Changes to a minibinder against a KaiC-like protein

The target is a KaiC-like domain-containing protein from the TACK group, possibly a single domain of it.

Target sequence: MLSKAVEEGLTLLVVGDSTTRAMVFVKAASSSPRRQPSLFFSPYPGFTRLLVKASQALGAEGLMDSVLVSTVAAEPSKLEEVVGSLSSMLTEGLASVVAFDSLFAPAFKAAGRDVVERGKLTSALSMLRALARKGRICVLIMEASEPPRLISKYVDATWPQAPLTRLEP

Starting design, a 78-residue minibinder: MRRYARLKEALRGVGGLIDISKLDKLIAQASSRYKGPEEAEAWFRRVVEVYRRKGLLTEEEAEEYLRVGREIFRELRR

Modelled complex:
Amino acid sequence: MLSKAVEEGLTLLVVGDSTTRAMVFVKAASSSPRRQPSLFFSPYPGFTRLLVKASQALGAEGLMDSVLVSTVAAEPSKLEEVVGSLSSMLTEGLASVVAFDSLFAPAFKAAGRDVVERGKLTSALSMLRALARKGRICVLIMEASEPPRLISKYVDATWPQAPLTRLEP
Amino acid sequence: MRRYARLKEALRGVGGLIDISKLDKLIAQASSRYKGPEEAEAWFRRVVEVYRRKGLLTEEEAEEYLRVGREIFRELRR
């Protein structure tokens, strides 16, 4: 699943605890044959340490040399800014994996209360998926809990919630 | 400092986009020089400020280094 998603530029929904989300990001980024950086956006500055620990657990410490991080407030307007700013980069394939950690939940909440916000969210999701495909950039939408069913129309697959901390043979 | 310049320029409105490995190396250096996390953080902040003043980091990058560093050193005080 992850290697195909990285190769084709698929958009995945990842639901799980912070360790699981960090492990999925590192596995996806390490699966890329491309030498482009991978990007991690989160409202939690402490996630940087979890990414380093995940890379160590997966034997992928060298990957951190090509990972860029930014702390982004978990607000619909900030998510809109990030997605808008990424559009040119996505079409040019300037990244291997782009993760949005804990940034969509507030937008889903706003969309439940306001049809205008719903339109903004669905337009952003559609654009993100299309541009990621065009640029062959794997997009990870990561949340601690299951988002509304609406998201299923805008992602290519959902990653299982099984823990990724178990060692694989 | 010019690594990923096109990407960082595309994301100027988002805030600082920083290299995780460079951050990790600075944290490790601070921690190896000082036993106390307060002293280690003070050194870390001073180095980030020097980099900012010399133009090796933008204001946004320096702010992000400080934000992430503050969280890391806060956890180390436990």
């Amino acid at each position: 699943m992850l290697s195909k998603a990285v190769e084709e530029g698929l958009t995945l929904l990842v639901v799980g605890d912070s360790t699981t989300r960090a492990m999925v990001f590192v596995k996806a980024a390490s699966s890329s044959p491309r030498r482009q950086p991978s990007l991690f956006f989160s409202p939690y500055p402490g996630f940087t340490r979890l990414l380093v620990k995940a890379s160590q657990a997966l034997g992928a410490e060298g990957l951190m040399d090509s990972v860029l991080v930014s702390t982004v407030a978990a607000e619909p307007s900030k998510l809109e800014e990030v997605v808008g700013s990424l559009s040119s980069m996505l079409t040019e394939g300037l990244a291997s994996v782009v993760a949005f950690d804990s940034l969509f939940a507030p937008a889903f909440k706003a969309a439940g209360r306001d049809v205008v916000e719903r339109g903004k969210l669905t337009s952003a999701l559609s654009m993100l998926r299309a541009l990621a495909r065009k640029g062959r950039i794997c997009v990870l939408i990561m949340e601690a809990s299951e988002p509304p069913r609406l998201i299923s129309k805008y992602v290519d697959a959902t990653w299982p919630q099984a823990p990724l901390t178990r060692l694989e043979p | 400092m010019r690594r990923y310049a096109r990407l960082k320029e595309a994301l100027r409105g988002v805030g600082g986009l920083i290299d995780i490995s460079k951050l990790d190396k600075l944290i490790a250096q601070a921690s190896s020089r000082y036993k106390g996390p307060e002293e280690a953080e003070a050194w870390f902040r001073r180095v980030v400020e020097v980099y900012r003043r010399k133009g090796l980091l933008t204001e946004e990058e320096a702010e992000e280094y400080l934000r992430v560093g503050r969280e890391i050193f806060r956890e180390l005080r436990r």

All structures and binding effects here are predicted by computation, and none is measured.

The binder's first helix lays Y4, L7 and L11 on a largely nonpolar target surface that includes P37, L39, F41 and M89, while its R6 forms a salt bridge with target E92. A loop follows the target strand from V67 to S70, with backbone hydrogen bonds from binder G16, I18 and, at the start of helix 2, I20. The fourth helix rests on target P45, T48 and T71. Each candidate is built on and compared with the template, the best design so far.

The first candidate carries Y4D, and the predicted effect is negative. The tyrosine packs against target P37 and L68, whereas aspartate finds no steady partner. A short, charged side chain probably suits this nonpolar patch poorly.

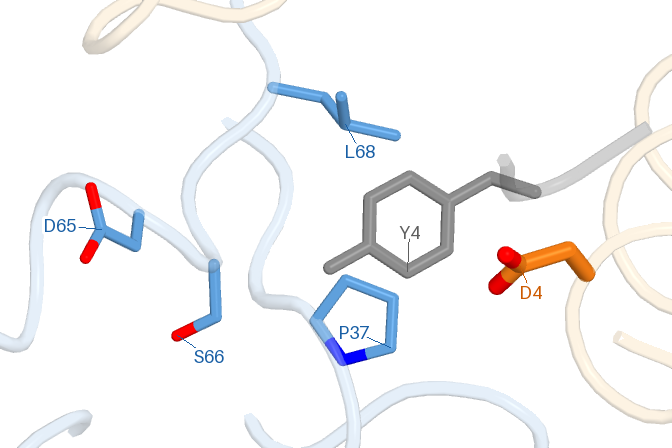
Y4D with target P37 and L68, showing the old side chain in gray, the new in orange and target residues in blue. Only one of the repeated predictions is pictured each time, with dashes for its possible hydrogen bonds; the description keeps to bonds found in a majority of the models.

Together, V14E and E71Q have a strongly negative predicted effect. In the binder loop, glutamate gains hydrogen bonds to target S70 and S85 but loses valine's contact with F41. Q71 still rests on target P45. A charge beside nonpolar V82 may be costly, though neither change is tested alone.

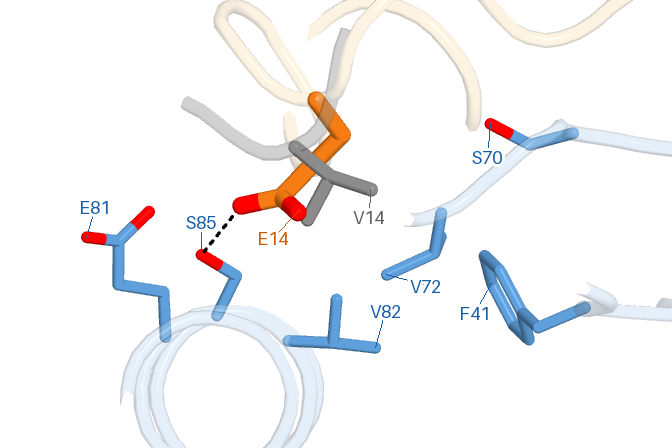
V14E with target F41, S70, V82 and S85.

For L17W with I20S, the predicted effect is also strongly negative, and no reliable binding pose emerges. In the template, L17 lies on target L68 and V69, and I20 nestles among T48, L51, V52, M64, V67 and V69. Tryptophan may crowd the strand, or serine may leave that pocket underfilled.

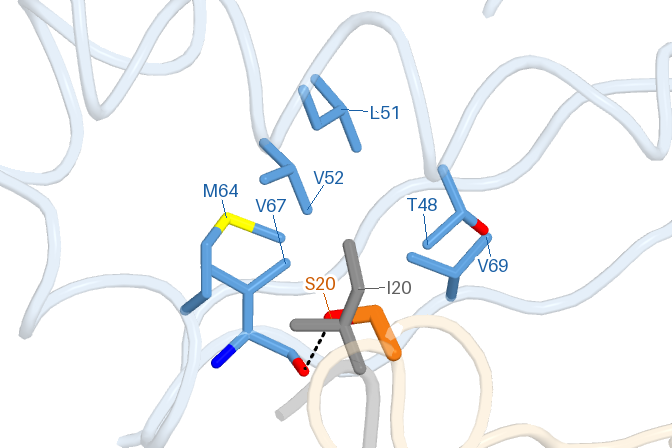
I20S with target T48, V52, M64 and V69.

G13S and G16F give a large negative predicted effect, again leaving the pose uncertain. G13 only grazes target E81, but G16 hydrogen-bonds to S70 through its backbone. Glycine allows turns that other residues resist, so either change could distort the loop.

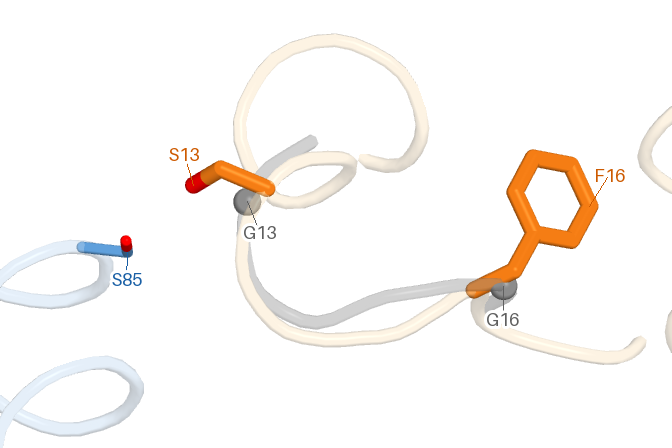
G16F and G13S with target S85.

The next candidate combines L7F and I20V, with a positive predicted effect. Phenylalanine in helix 1 keeps leucine's contacts with target L39 and M89 and also reaches P37, L86, L94 and A95. Valine gives up L51 and V52 but retains the rest of its pocket and the backbone bond to V67. Fuller packing by the ring is a plausible cause, though it is not isolated. Both changes enter the template.

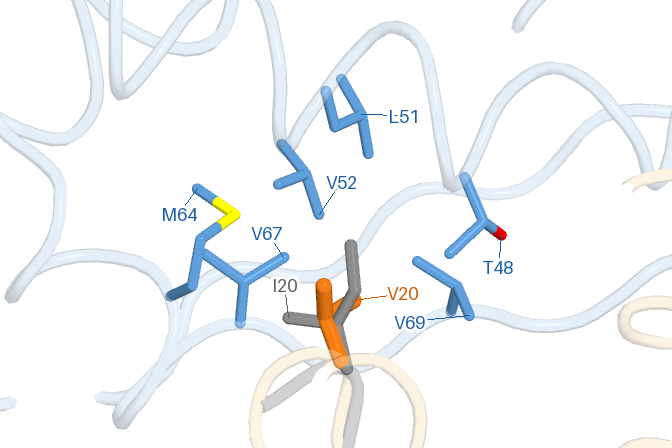
I20V with target T48, L51, V52 and V67.

Pairing D19W with I72L has a negative predicted effect. The loop tryptophan spreads beyond target L68 to P37 and D65 through V67, and binder L72 packs on R49. Meanwhile, binder R3 loses its hydrogen bond to D65 and Y4 loses L68, suggesting that the added bulk displaces useful contacts.

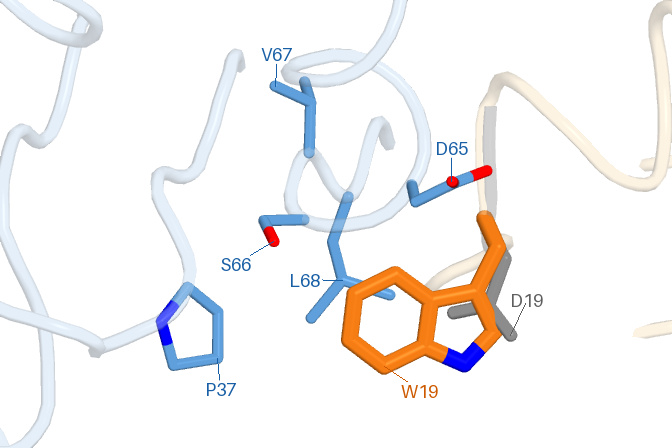
D19W with target P37, D65 and L68.

With R3I and R6S, the predicted effect is strongly negative. I3 touches target P37 and S6 still meets M89, but the hydrogen bond to D65's backbone and the salt bridge with E92 disappear. Helix 1 probably benefits from these long, charged side chains, though their separate shares are unknown.

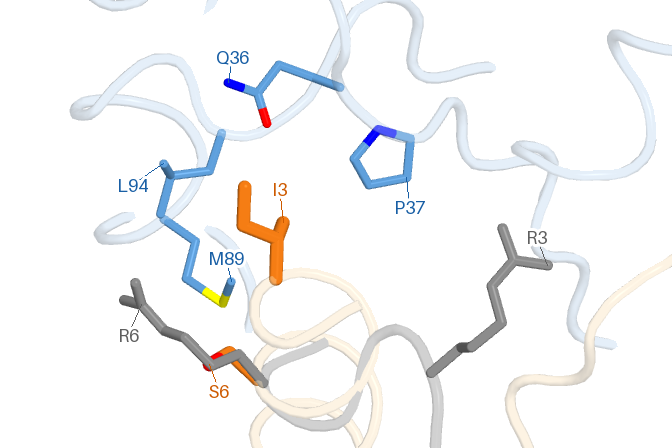
R3I and R6S with target P37 and M89, the old binder overlaid on the new pose.

G15V and A28R yield a positive predicted effect. Glycine barely reaches target S70, while valine packs on V72 and V82. Position 28, in helix 2, has no steady target contact before or after. Binder R3 shifts from D65 to Q36 and P37, and D24 loses V52. The added nonpolar loop contact may explain the gain, and both changes are kept.

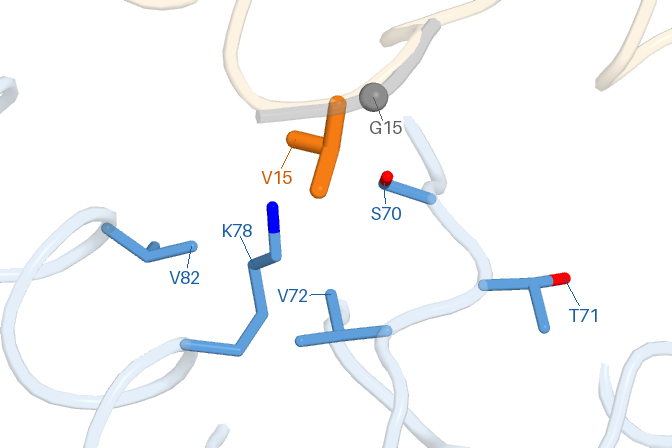
G15V with target S70, V72 and V82.

V68K alone has a strongly negative predicted effect, with no dependable pose. The binder's valine seats helix 4 against target P45 and T48, a spot likely too tight and nonpolar for a long, charged lysine.

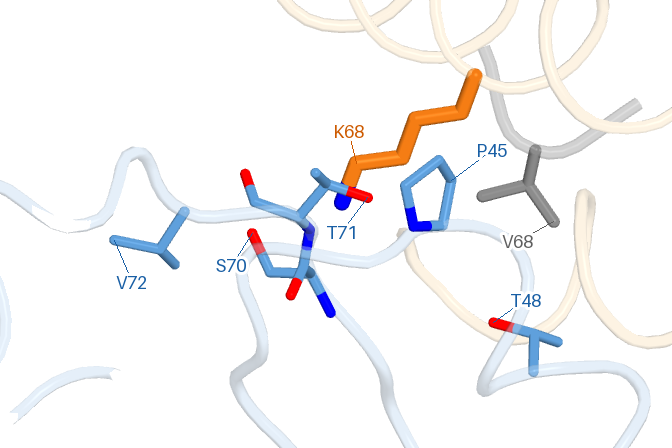
V68K with target P45 and T48, the variant overlaid on the earlier pose.

For D24M, the predicted effect is positive. The template's aspartate in helix 2 has no steady target contact, whereas methionine packs on V52, although binder V15 loses V72. A flexible, nonpolar side chain seems a better neighbor for target V52. M24 joins the template.

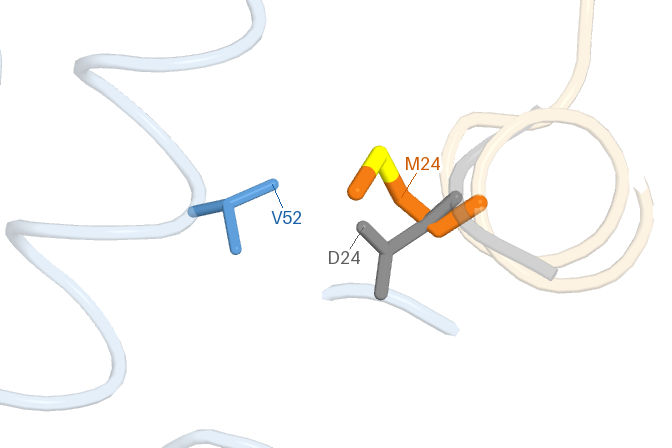
D24M with target V52.

The predicted effect of V15T with I18V is neutral. V15 now only brushes the target, while threonine hydrogen-bonds to S70 and the backbone of T71 and packs on V72. V18 preserves the packing and backbone pairing with target V69. The new bonds bring no evident net gain, and the template stays.

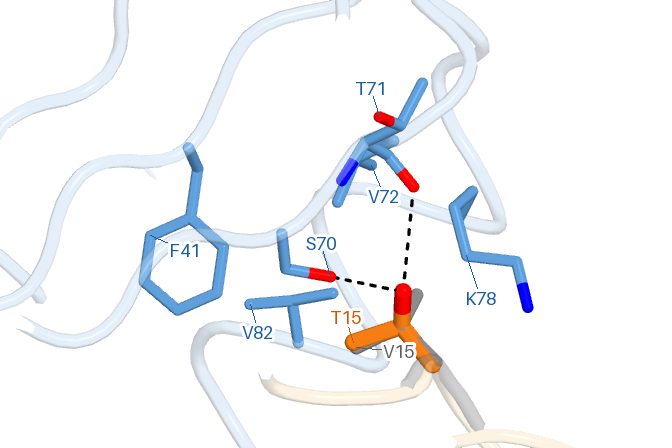
V15T with target S70, T71 and V72.

D19L produces a large negative predicted effect, and the pose becomes unreliable. The aspartate merely packs on target L68, so its contacts do not explain this. Sitting just before helix 2, it may cap that helix, which neither leucine nor the earlier tryptophan can do well.

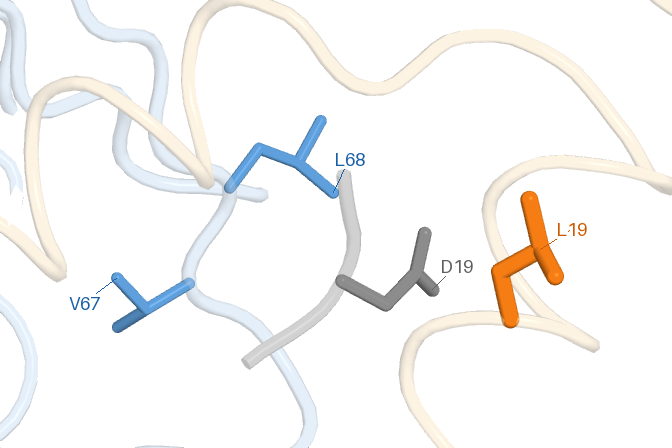
D19L with target V67 and L68, the variant overlaid on the earlier pose.

Changing Y4I has a positive predicted effect. Isoleucine keeps target P37 and L68 while shedding the contact with S66 and the hydrogen bond to D65's backbone that tyrosine makes in this template. Binder R3 gains L94. Taken with Y4D, this suggests that nonpolar packing matters more here than polar groups. I4 is carried forward.

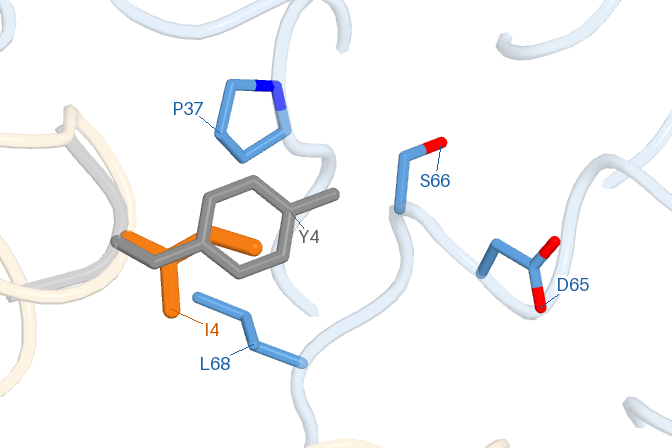
Y4I with target P37, D65, S66 and L68.

With I72F in helix 4, the predicted effect is neutral. Isoleucine hardly touches target R49, while phenylalanine packs on both T48 and R49. Extra contact here apparently adds little, and the template keeps I72.

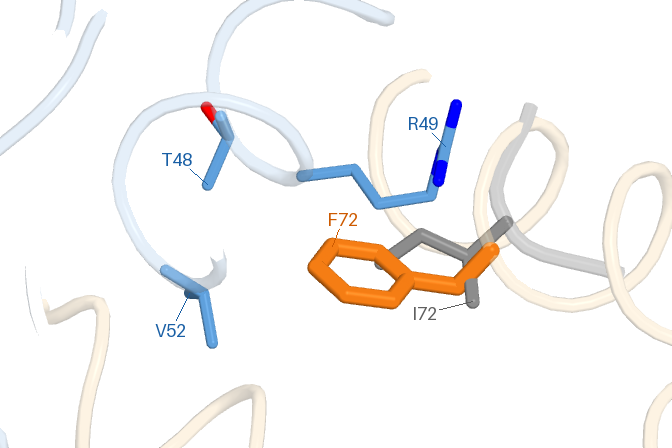
I72F with target T48 and R49.

D19L is tried on the updated template, and its predicted effect is again strongly negative. The aspartate's contact with target L68 gives way to an uncertain pose, consistent with a role in shaping the binder.

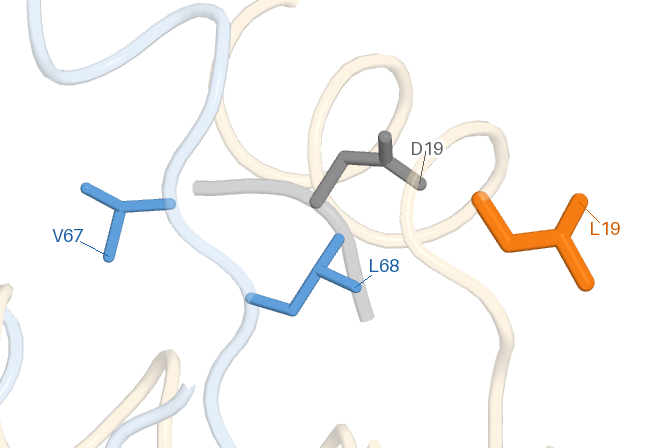
D19L on the updated template with target V67 and L68, overlaid on the earlier pose.

The best design overall carries Y4I, L7F, G15V, I20V, D24M and A28R. It has a confidently modelled interface and is predicted to be far better than the start.

Final design: MRRIARFKEALRGVVGLIDVSKLMKLIRQASSRYKGPEEAEAWFRRVVEVYRRKGLLTEEEAEEYLRVGREIFRELRR

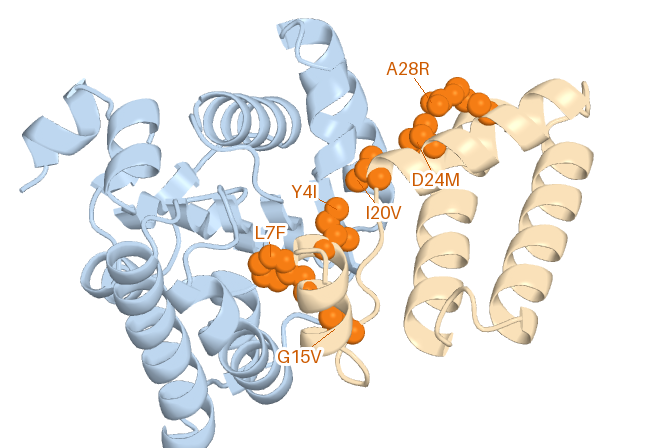
The final complex, target pale blue and binder pale orange, with changed side chains as orange spheres.

For this target, the predictions favor a binder with nonpolar side chains along helix 1: isoleucine at 4 against P37 and L68, phenylalanine at 7 among L39, L86, M89 and L94, and leucine at 11 on F41. They favor keeping binder R3 and R6 alongside, with R6 paired to target E92. The loop should keep its backbone bonds to the target strand, along with G13, G16, L17 and D19, with valine at 14 and valine or threonine at 15. Binder V20 and M24 supply nonpolar cover around target V67 and V52, and V68 holds helix 4 on P45 and T48.

The predictions disfavor aspartate at binder position 4, lysine at 68 and leucine at 19. Less certainly, because the changes come in pairs, they also disfavor charge at 14, bulky rings at 16, 17 or 19, and serine at 20.